Biochemist: The target is a SET domain-containing protein from Bacteroidota: MTIKPQYLEIKTSQLPGAGLGLFTRVFIPSGSLVIEYKGVVTTWEAVRDQIHNDYIYYLSSRHVIDAGPTPKALARYANDAKGIKQVPGINNNCIFKKLNGRIYIKARVDILPGSELFVSYGKQYWDTARNNAEIEKRRKEEEVREAARRQVEEEEKDKH

The starting minibinder is: PPQADKLPWYKALLEDAREYKASGKLEKNKKMVRSILEKLMKRYLGSPEKKKIAKEIEEILAQ

Backbone model:
Amino acid sequence: MTIKPQYLEIKTSQLPGAGLGLFTRVFIPSGSLVIEYKGVVTTWEAVRDQIHNDYIYYLSSRHVIDAGPTPKALARYANDAKGIKQVPGINNNCIFKKLNGRIYIKARVDILPGSELFVSYGKQYWDTARNNAEIEKRRKEEEVREAARRQVEEEEKDKH
Amino acid sequence: PPQADKLPWYKALLEDAREYKASGKLEKNKKMVRSILEKLMKRYLGSPEKKKIAKEIEEILAQ
Repeated sequence: MTIKPQYLEIKTSQLPGAGLGLFTRVFIPSGSLVIEYKGVVTTWEAVRDQIHNDYIYYLSSRHVIDAGPTPKALARYANDAKGIKQVPGINNNCIFKKLNGRIYIKARVDILPGSELFVSYGKQYWDTARNNAEIEKRRKEEEVREAARRQVEEEEKDKH
Repeated sequence: PPQADKLPWYKALLEDAREYKASGKLEKNKKMVRSILEKLMKRYLGSPEKKKIAKEIEEILAQ
């Protein structure tokens, strides 16, 4: 039994820069299913060119849940508290749970009325995000060094 | 909005490239596969695993 949508609400997330978040108006006991991650059920082939679509839940090549075209689907608004912009005292209180071929947000702990729902996206995600930022920083630094080297070479040729 | 890990997308695109090569459809689909890969790499610079997968895809496309 999930929480009725009227007991959930969308408003500005507590995480700076995260936009909207999903909140509960009621107490949710630990272990409760909160809400299904609803969207258009589709395939990898249908969505693989939508790189900018942050609302895709990938299960397999033949089972993708795309919440991009469903702005009324509340689960799409749940954020991960352990992202790059972490706030002290804000922690994940939910997990994603696959049950009977559907994906739900499930309470991991007791959740008080008025609380934002935060769901873990996975342990490897944040290590990847930090590593990607470092790789991009190094790549840009190498581009700057190469551009500077080319400028010096052009100036030396012009002096002769 | 949930932050999506794109590692599954890299893996799925590699399988597309492999299937296209095995079925003789690589030249027909090479531009599409490359376009998706470039978009992934531009926005979702990867772990070593994503970079390795991207290299594998590029090696397939170079054939």

Every structure and binding effect we discuss is a computed prediction, not a measurement.

What does K6→I + G46→V do to the binder?

Structural biologist: The modelled interface deteriorates. Binder K6 only grazes target I51 and N53, and G46 has no lasting contact. The variant cannot be placed reliably. Branched side chains might strain these loop positions, but neither replacement can be singled out.

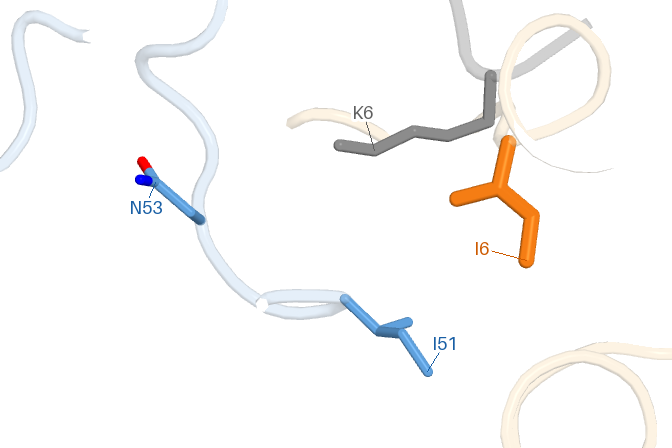
K6→I beside target I51 and N53, with the old side chain gray, the new one orange and target residues blue. The close-ups each come from a single predicted structure, whose polar contacts are dashed; the text counts only contacts that most of the models share.

Biochemist: What about K39→T, in the second helix?

Structural biologist: It is predicted to be deleterious. The lysine rests against target I51, and with threonine the binding mode becomes uncertain. A hydroxyl may be a poor substitute for lysine's hydrocarbon stem beside that nonpolar residue.

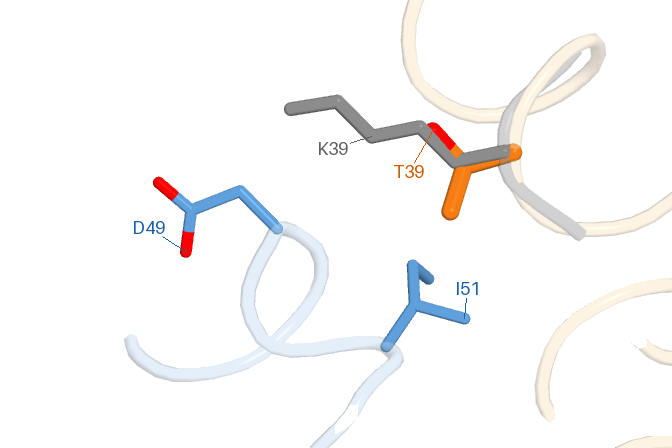
K39→T overlaid on the earlier pose, near target D49 and I51.

Biochemist: And L13→W + L40→K?

Structural biologist: The modelled interface deteriorates sharply, leaving no dependable placement. Binder L13 lies against target W44, and L40 against target I51. Extra bulk at the first hydrophobic contact or charge at the second could be responsible.

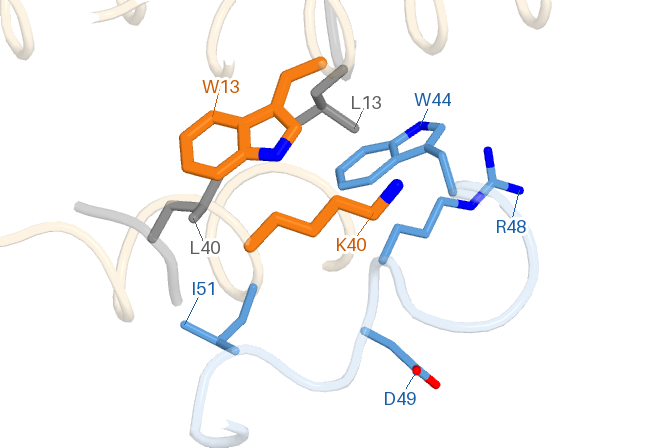
L13→W + L40→K overlaid on the earlier pose, with target W44, R48, D49 and I51.

Biochemist: How does W9→F + Y10→F fare in the first helix?

Structural biologist: The modelled interface improves, and this variant becomes the incumbent. Binder W9 touches target W44, R48, Q50, I51 and I56, while F9 keeps just W44 and I56. Position 10 has no persistent contact either way. The binder shifts, bringing its P1 against target D54 and its D16 more snugly against target W44. The smaller ring may seat better, though Y10→F could contribute indirectly.

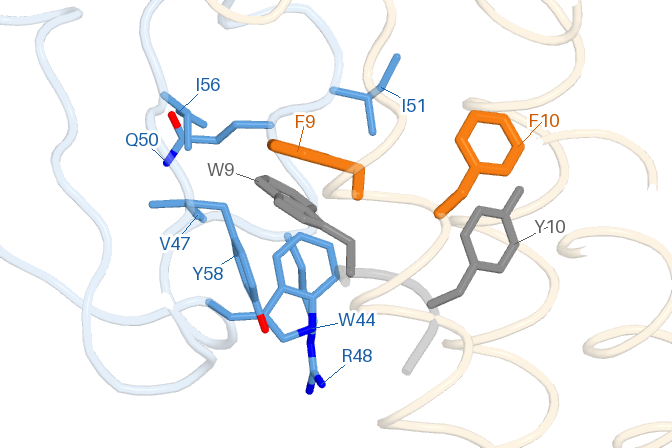
W9→F + Y10→F with target W44, V47, R48, Q50, I51, I56 and Y58.

Biochemist: What follows from P2→E + R43→H?

Structural biologist: A large deterioration of the modelled interface. In the incumbent, P2 touches target Y37 and Y121, and R43 leans on target H52 and hydrogen-bonds to it. The variant has no trustworthy pose. Glutamate may suit those aromatic neighbours poorly, or histidine may lack the reach.

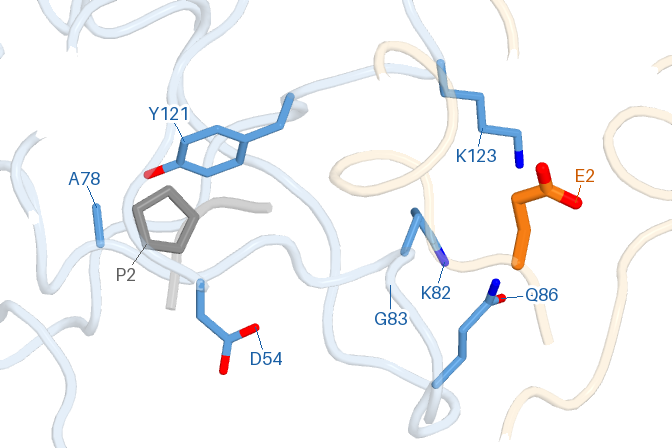
P2→E overlaid on the earlier pose, among target D54, A78, K82, G83, Q86, Y121 and K123.

Biochemist: Suppose both opening prolines change, with P1→D + P2→Q?

Structural biologist: That is predicted to be deleterious. Binder P1 sits against target D54 and Y55, and P2 against the two tyrosines. In a shifted pose, D1 hydrogen-bonds to target Y55, and the backbone of Q2 to target N79. These bonds apparently do not make up for the prolines' packing or rigidity.

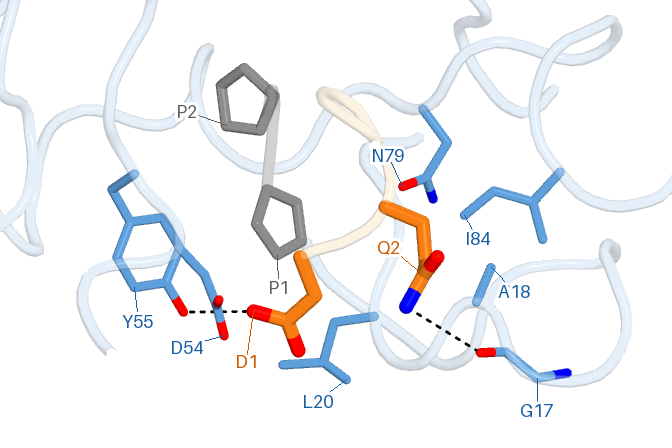
P1→D + P2→Q, with the old binder overlaid on the new pose, near target G17, A18, L20, D54, Y55, N79 and I84.

Biochemist: What happens with L40→Y + E49→D?

Structural biologist: The modelled interface deteriorates greatly, and the binder's position becomes unclear. Its L40 contacts target I51, whereas its E49, in the third helix, has no regular partner. Tyrosine might crowd I51, but aspartate could also weaken that helix.

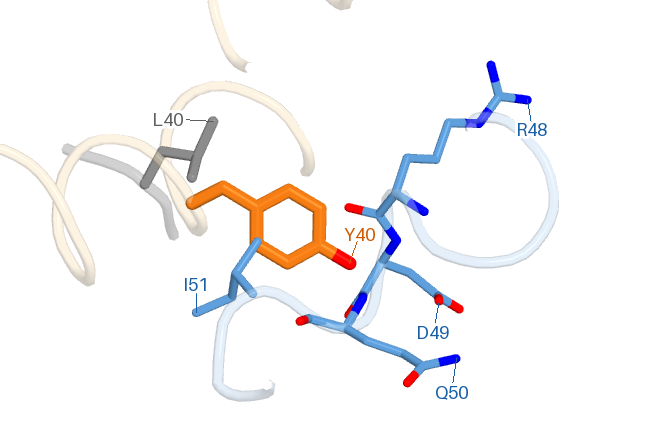
L40→Y overlaid on the earlier pose, beside target R48, D49, Q50 and I51.

Biochemist: And R43→K alone?

Structural biologist: It is predicted to be neutral, so the incumbent stays. Lysine loses arginine's hydrogen bond and packing with target H52. As the binder shifts, P2 replaces P1 against target D54, and D16 loses its packing on target W44. The H52 contact seems dispensable here.

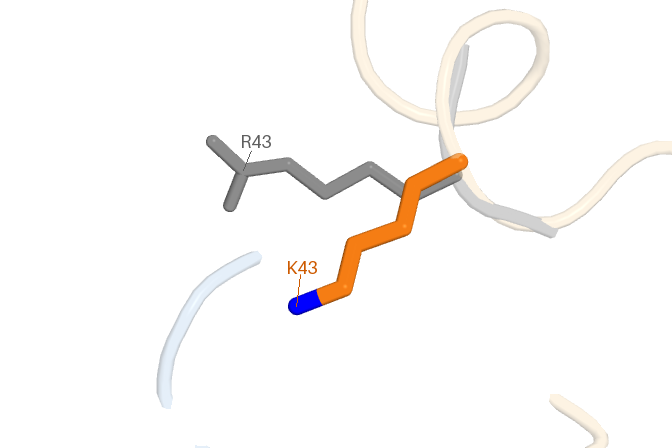
R43→K, with the old binder overlaid on the new pose and no target residue near enough to draw.

Biochemist: What does D5→F do in the opening loop?

Structural biologist: It is predicted to be strongly deleterious. Binder D5 merely brushes target I84, yet with phenylalanine no convincing pose emerges. So slight a contact does not explain the result, though the loop may need something small or polar.

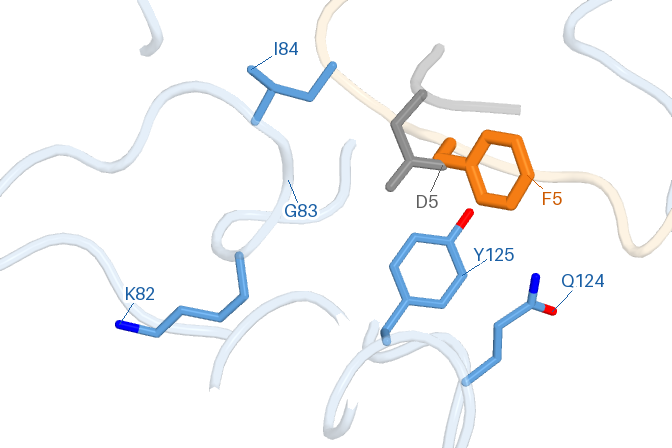
D5→F among target K82, G83, I84, Q124 and Y125.

Biochemist: How about F9→N?

Structural biologist: The modelled interface deteriorates. Phenylalanine nestles against target W44 and I56, while asparagine only skims target Q124 in a different pose. A small amide probably cannot cover the hydrophobic patch as an aromatic ring does.

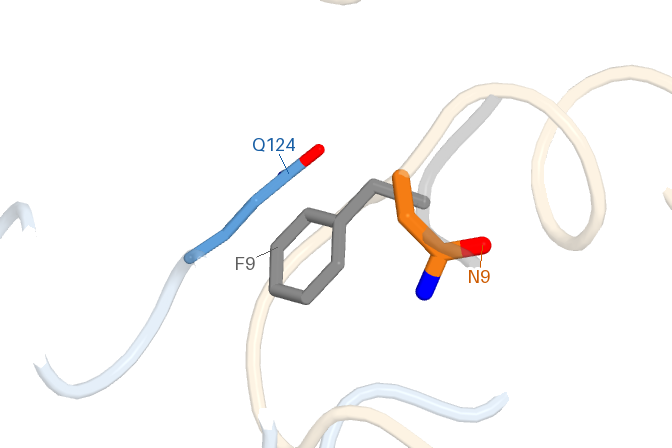
F9→N near target Q124, with the old binder overlaid on the new pose.

Biochemist: And A12→R, one helical turn along?

Structural biologist: The modelled interface is essentially unchanged, and the incumbent stands. Arginine keeps alanine's contacts with target W44 and Y58 and reaches S61. Binder R43, L45 and S47 gain hydrogen bonds to target N132, N131 and Q124, respectively, while D16 loses its packing on W44. A long, flexible side chain evidently fits, but added contacts need not bring a predicted gain.

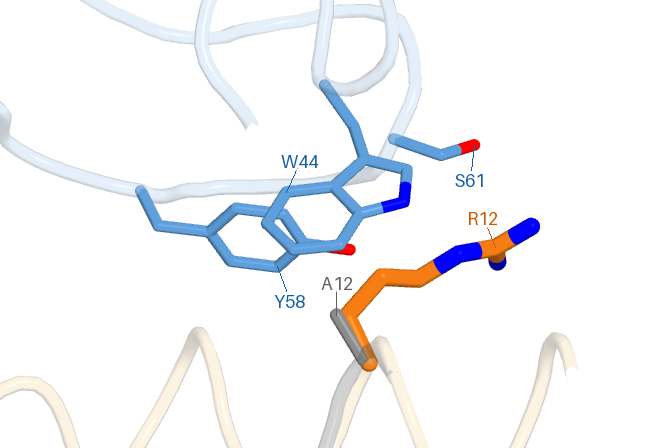
A12→R with target W44, Y58 and S61, the old binder overlaid on the new pose.

Biochemist: What comes of P8→W + I36→T?

Structural biologist: The pair is predicted to be highly deleterious. Binder P8, in the first helix, meets target Y58, and I36, in the second, meets target R48. The variant's placement is unreliable. Tryptophan may be too large, or threonine too polar to cushion the arginine's stem.

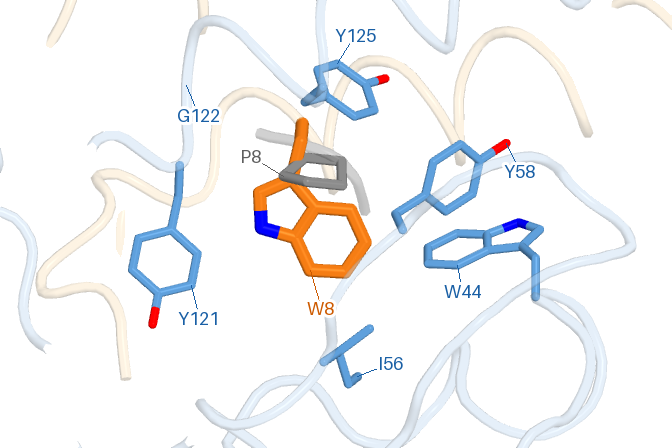
P8→W among target W44, I56, Y58, Y121, G122 and Y125.

Biochemist: And K6→R + E19→R?

Structural biologist: This is predicted to be beneficial and becomes the incumbent. Binder K6 has been hydrogen-bonding to the backbone of target I51 and N53, and in the shifted pose R6 retains only the N53 bond. Position 19, previously without a steady partner, now puts positive charge near target R48, and D16 loses its packing on target W44. These contacts do not explain the gain, and neither arginine can take sole credit.

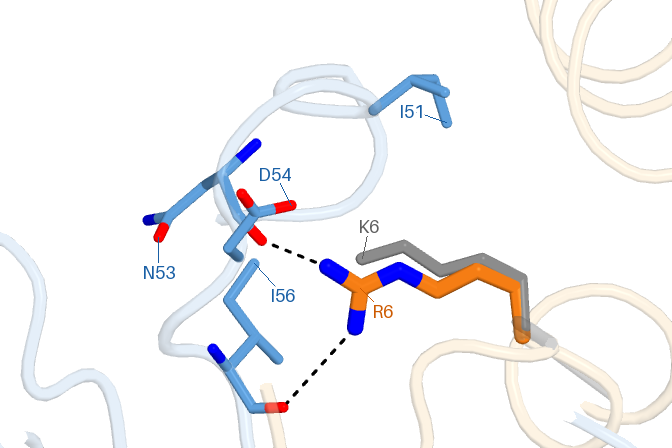
K6→R near target I51, N53, D54 and I56, with the old binder overlaid on the new pose.

Biochemist: What is the effect of Q3→F + A12→V?

Structural biologist: The modelled interface deteriorates severely, with no credible pose. Binder Q3 lies along target Y57 and Y58 and hydrogen-bonds to the Y58 backbone, which a phenylalanine side chain cannot do. Binder A12 touches target W44 and Y58. Since arginine is tolerated there, any trouble from valine might reflect branching more than size.

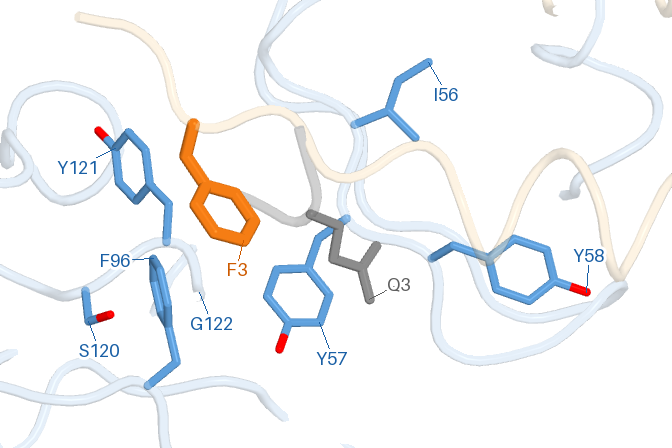
Q3→F overlaid on the earlier pose, with target I56, Y57, Y58, F96, S120, Y121 and G122.

Biochemist: And P1→L + Q3→R?

Structural biologist: They are predicted to be very deleterious. Binder P1 loses its close fit against target D54 and Y121, and Q3 its packing and hydrogen bond at target Y58. Both new residues make only glancing contacts, including with target D54, Y121 and Y125. The pose shifts and F9 gains target Y58, but that apparently cannot offset a loosened terminus.

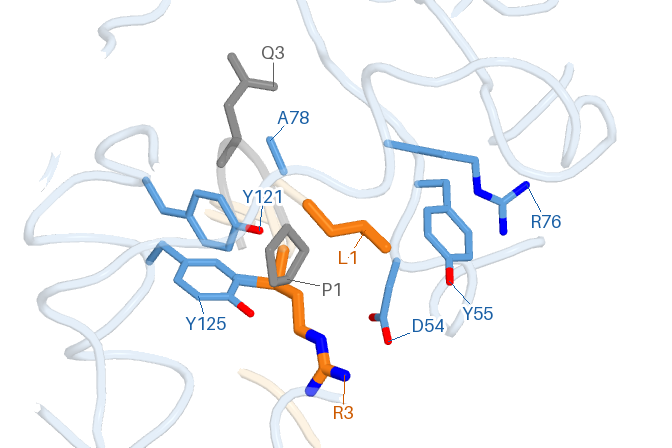
P1→L + Q3→R, with the old binder overlaid on the new pose, near target D54, Y55, R76, A78, Y121 and Y125.

Biochemist: How does K39→V turn out?

Structural biologist: The modelled interface improves, making this the incumbent. Valine, like lysine, rests on target I51. The binder shifts so that P1 trades target D54 for A78 and N79, while P2 leaves target Y37 and Y57 for D54. Valine resembles threonine in shape but lacks its hydroxyl, which suggests that I51 prefers a nonpolar neighbour, although threonine appears in an earlier background.

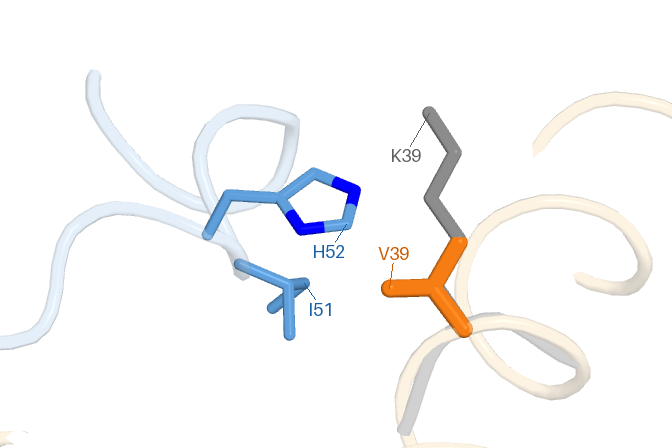
K39→V beside target I51 and H52, with the old binder overlaid on the new pose.

Biochemist: What about P1→V + D16→E?

Structural biologist: The modelled interface deteriorates drastically, and no pose is dependable. Binder P1 fits against target A78, N79 and Y121. Binder D16, in the first helix, hydrogen-bonds to target W44 and forms a salt bridge with R48. Glutamate keeps the charge, but its extra length may misplace the carboxylate. Losing proline could matter too.

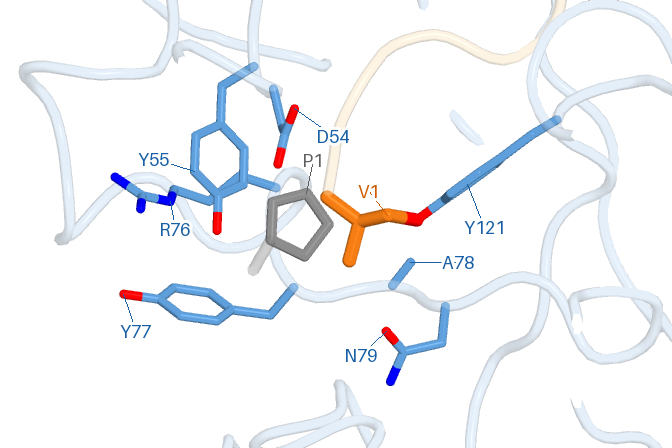
P1→V among target D54, Y55, R76, Y77, A78, N79 and Y121.

Biochemist: And D16→E + K52→A?

Structural biologist: That is predicted to be strongly deleterious, again without a reliable placement. Binder K52, in the third helix, has no sustained target contact. Suspicion therefore falls on the shared D16→E and its geometry with target W44 and R48, though it never appears alone.

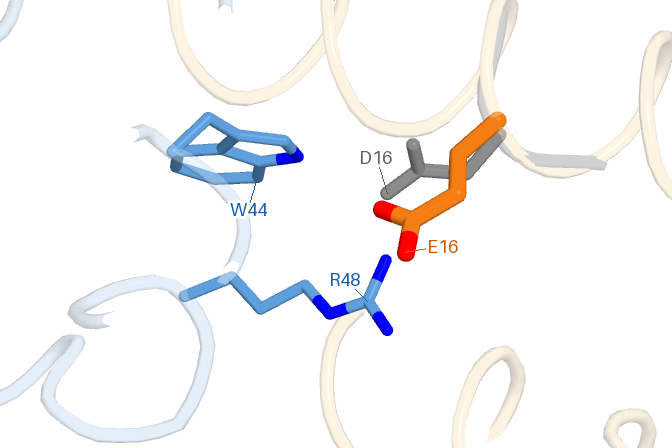
D16→E overlaid on the earlier pose, with target W44 and R48.

Biochemist: Which design is best overall, and what does this target want?

Structural biologist: The best carries K6→R + W9→F + Y10→F + E19→R + K39→V: PPQADRLPFFKALLEDARRYKASGKLEKNKKMVRSILEVLMKRYLGSPEKKKIAKEIEEILAQ

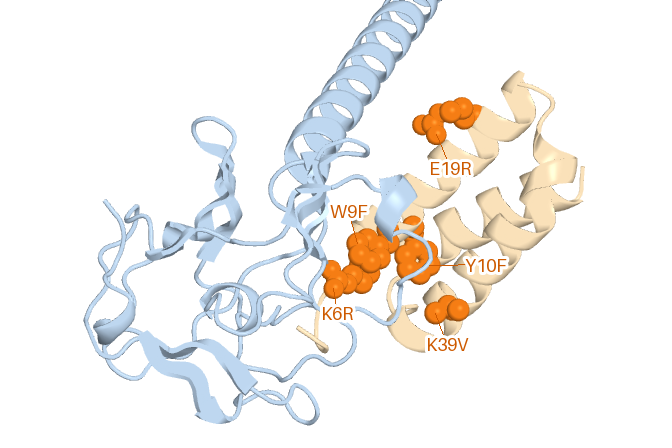
The whole final complex, with the target pale blue, the binder pale orange and side chains that differ from the start as orange spheres.

Its modelled interface is far better than the starting one and is confidently predicted. The predictions favor an aromatic ring at binder position 9, where phenylalanine now covers target W44, I51, I56 and Y58, flanked by P8 and A12. They favor aliphatic residues at binder 36, 39 and 40 around target I51, and aspartate at 16 to bridge target W44 and R48. Binder Y20 also hydrogen-bonds to R48, and binder Y44 to target D54 and the I51 backbone, though neither is varied.

In the opening loop, they favor keeping both prolines, Q3 and D5, with R6 bonding to the target backbone at D54 and I56. Arginine at 12 and lysine at 43 are tolerated without predicted benefit.

The clearest things to avoid are phenylalanine at 5, asparagine at 9 and threonine at 39. Paired replacements also argue, less directly, against glutamate at 16, bulky rings at 8 and 13, and charged or larger residues at 40.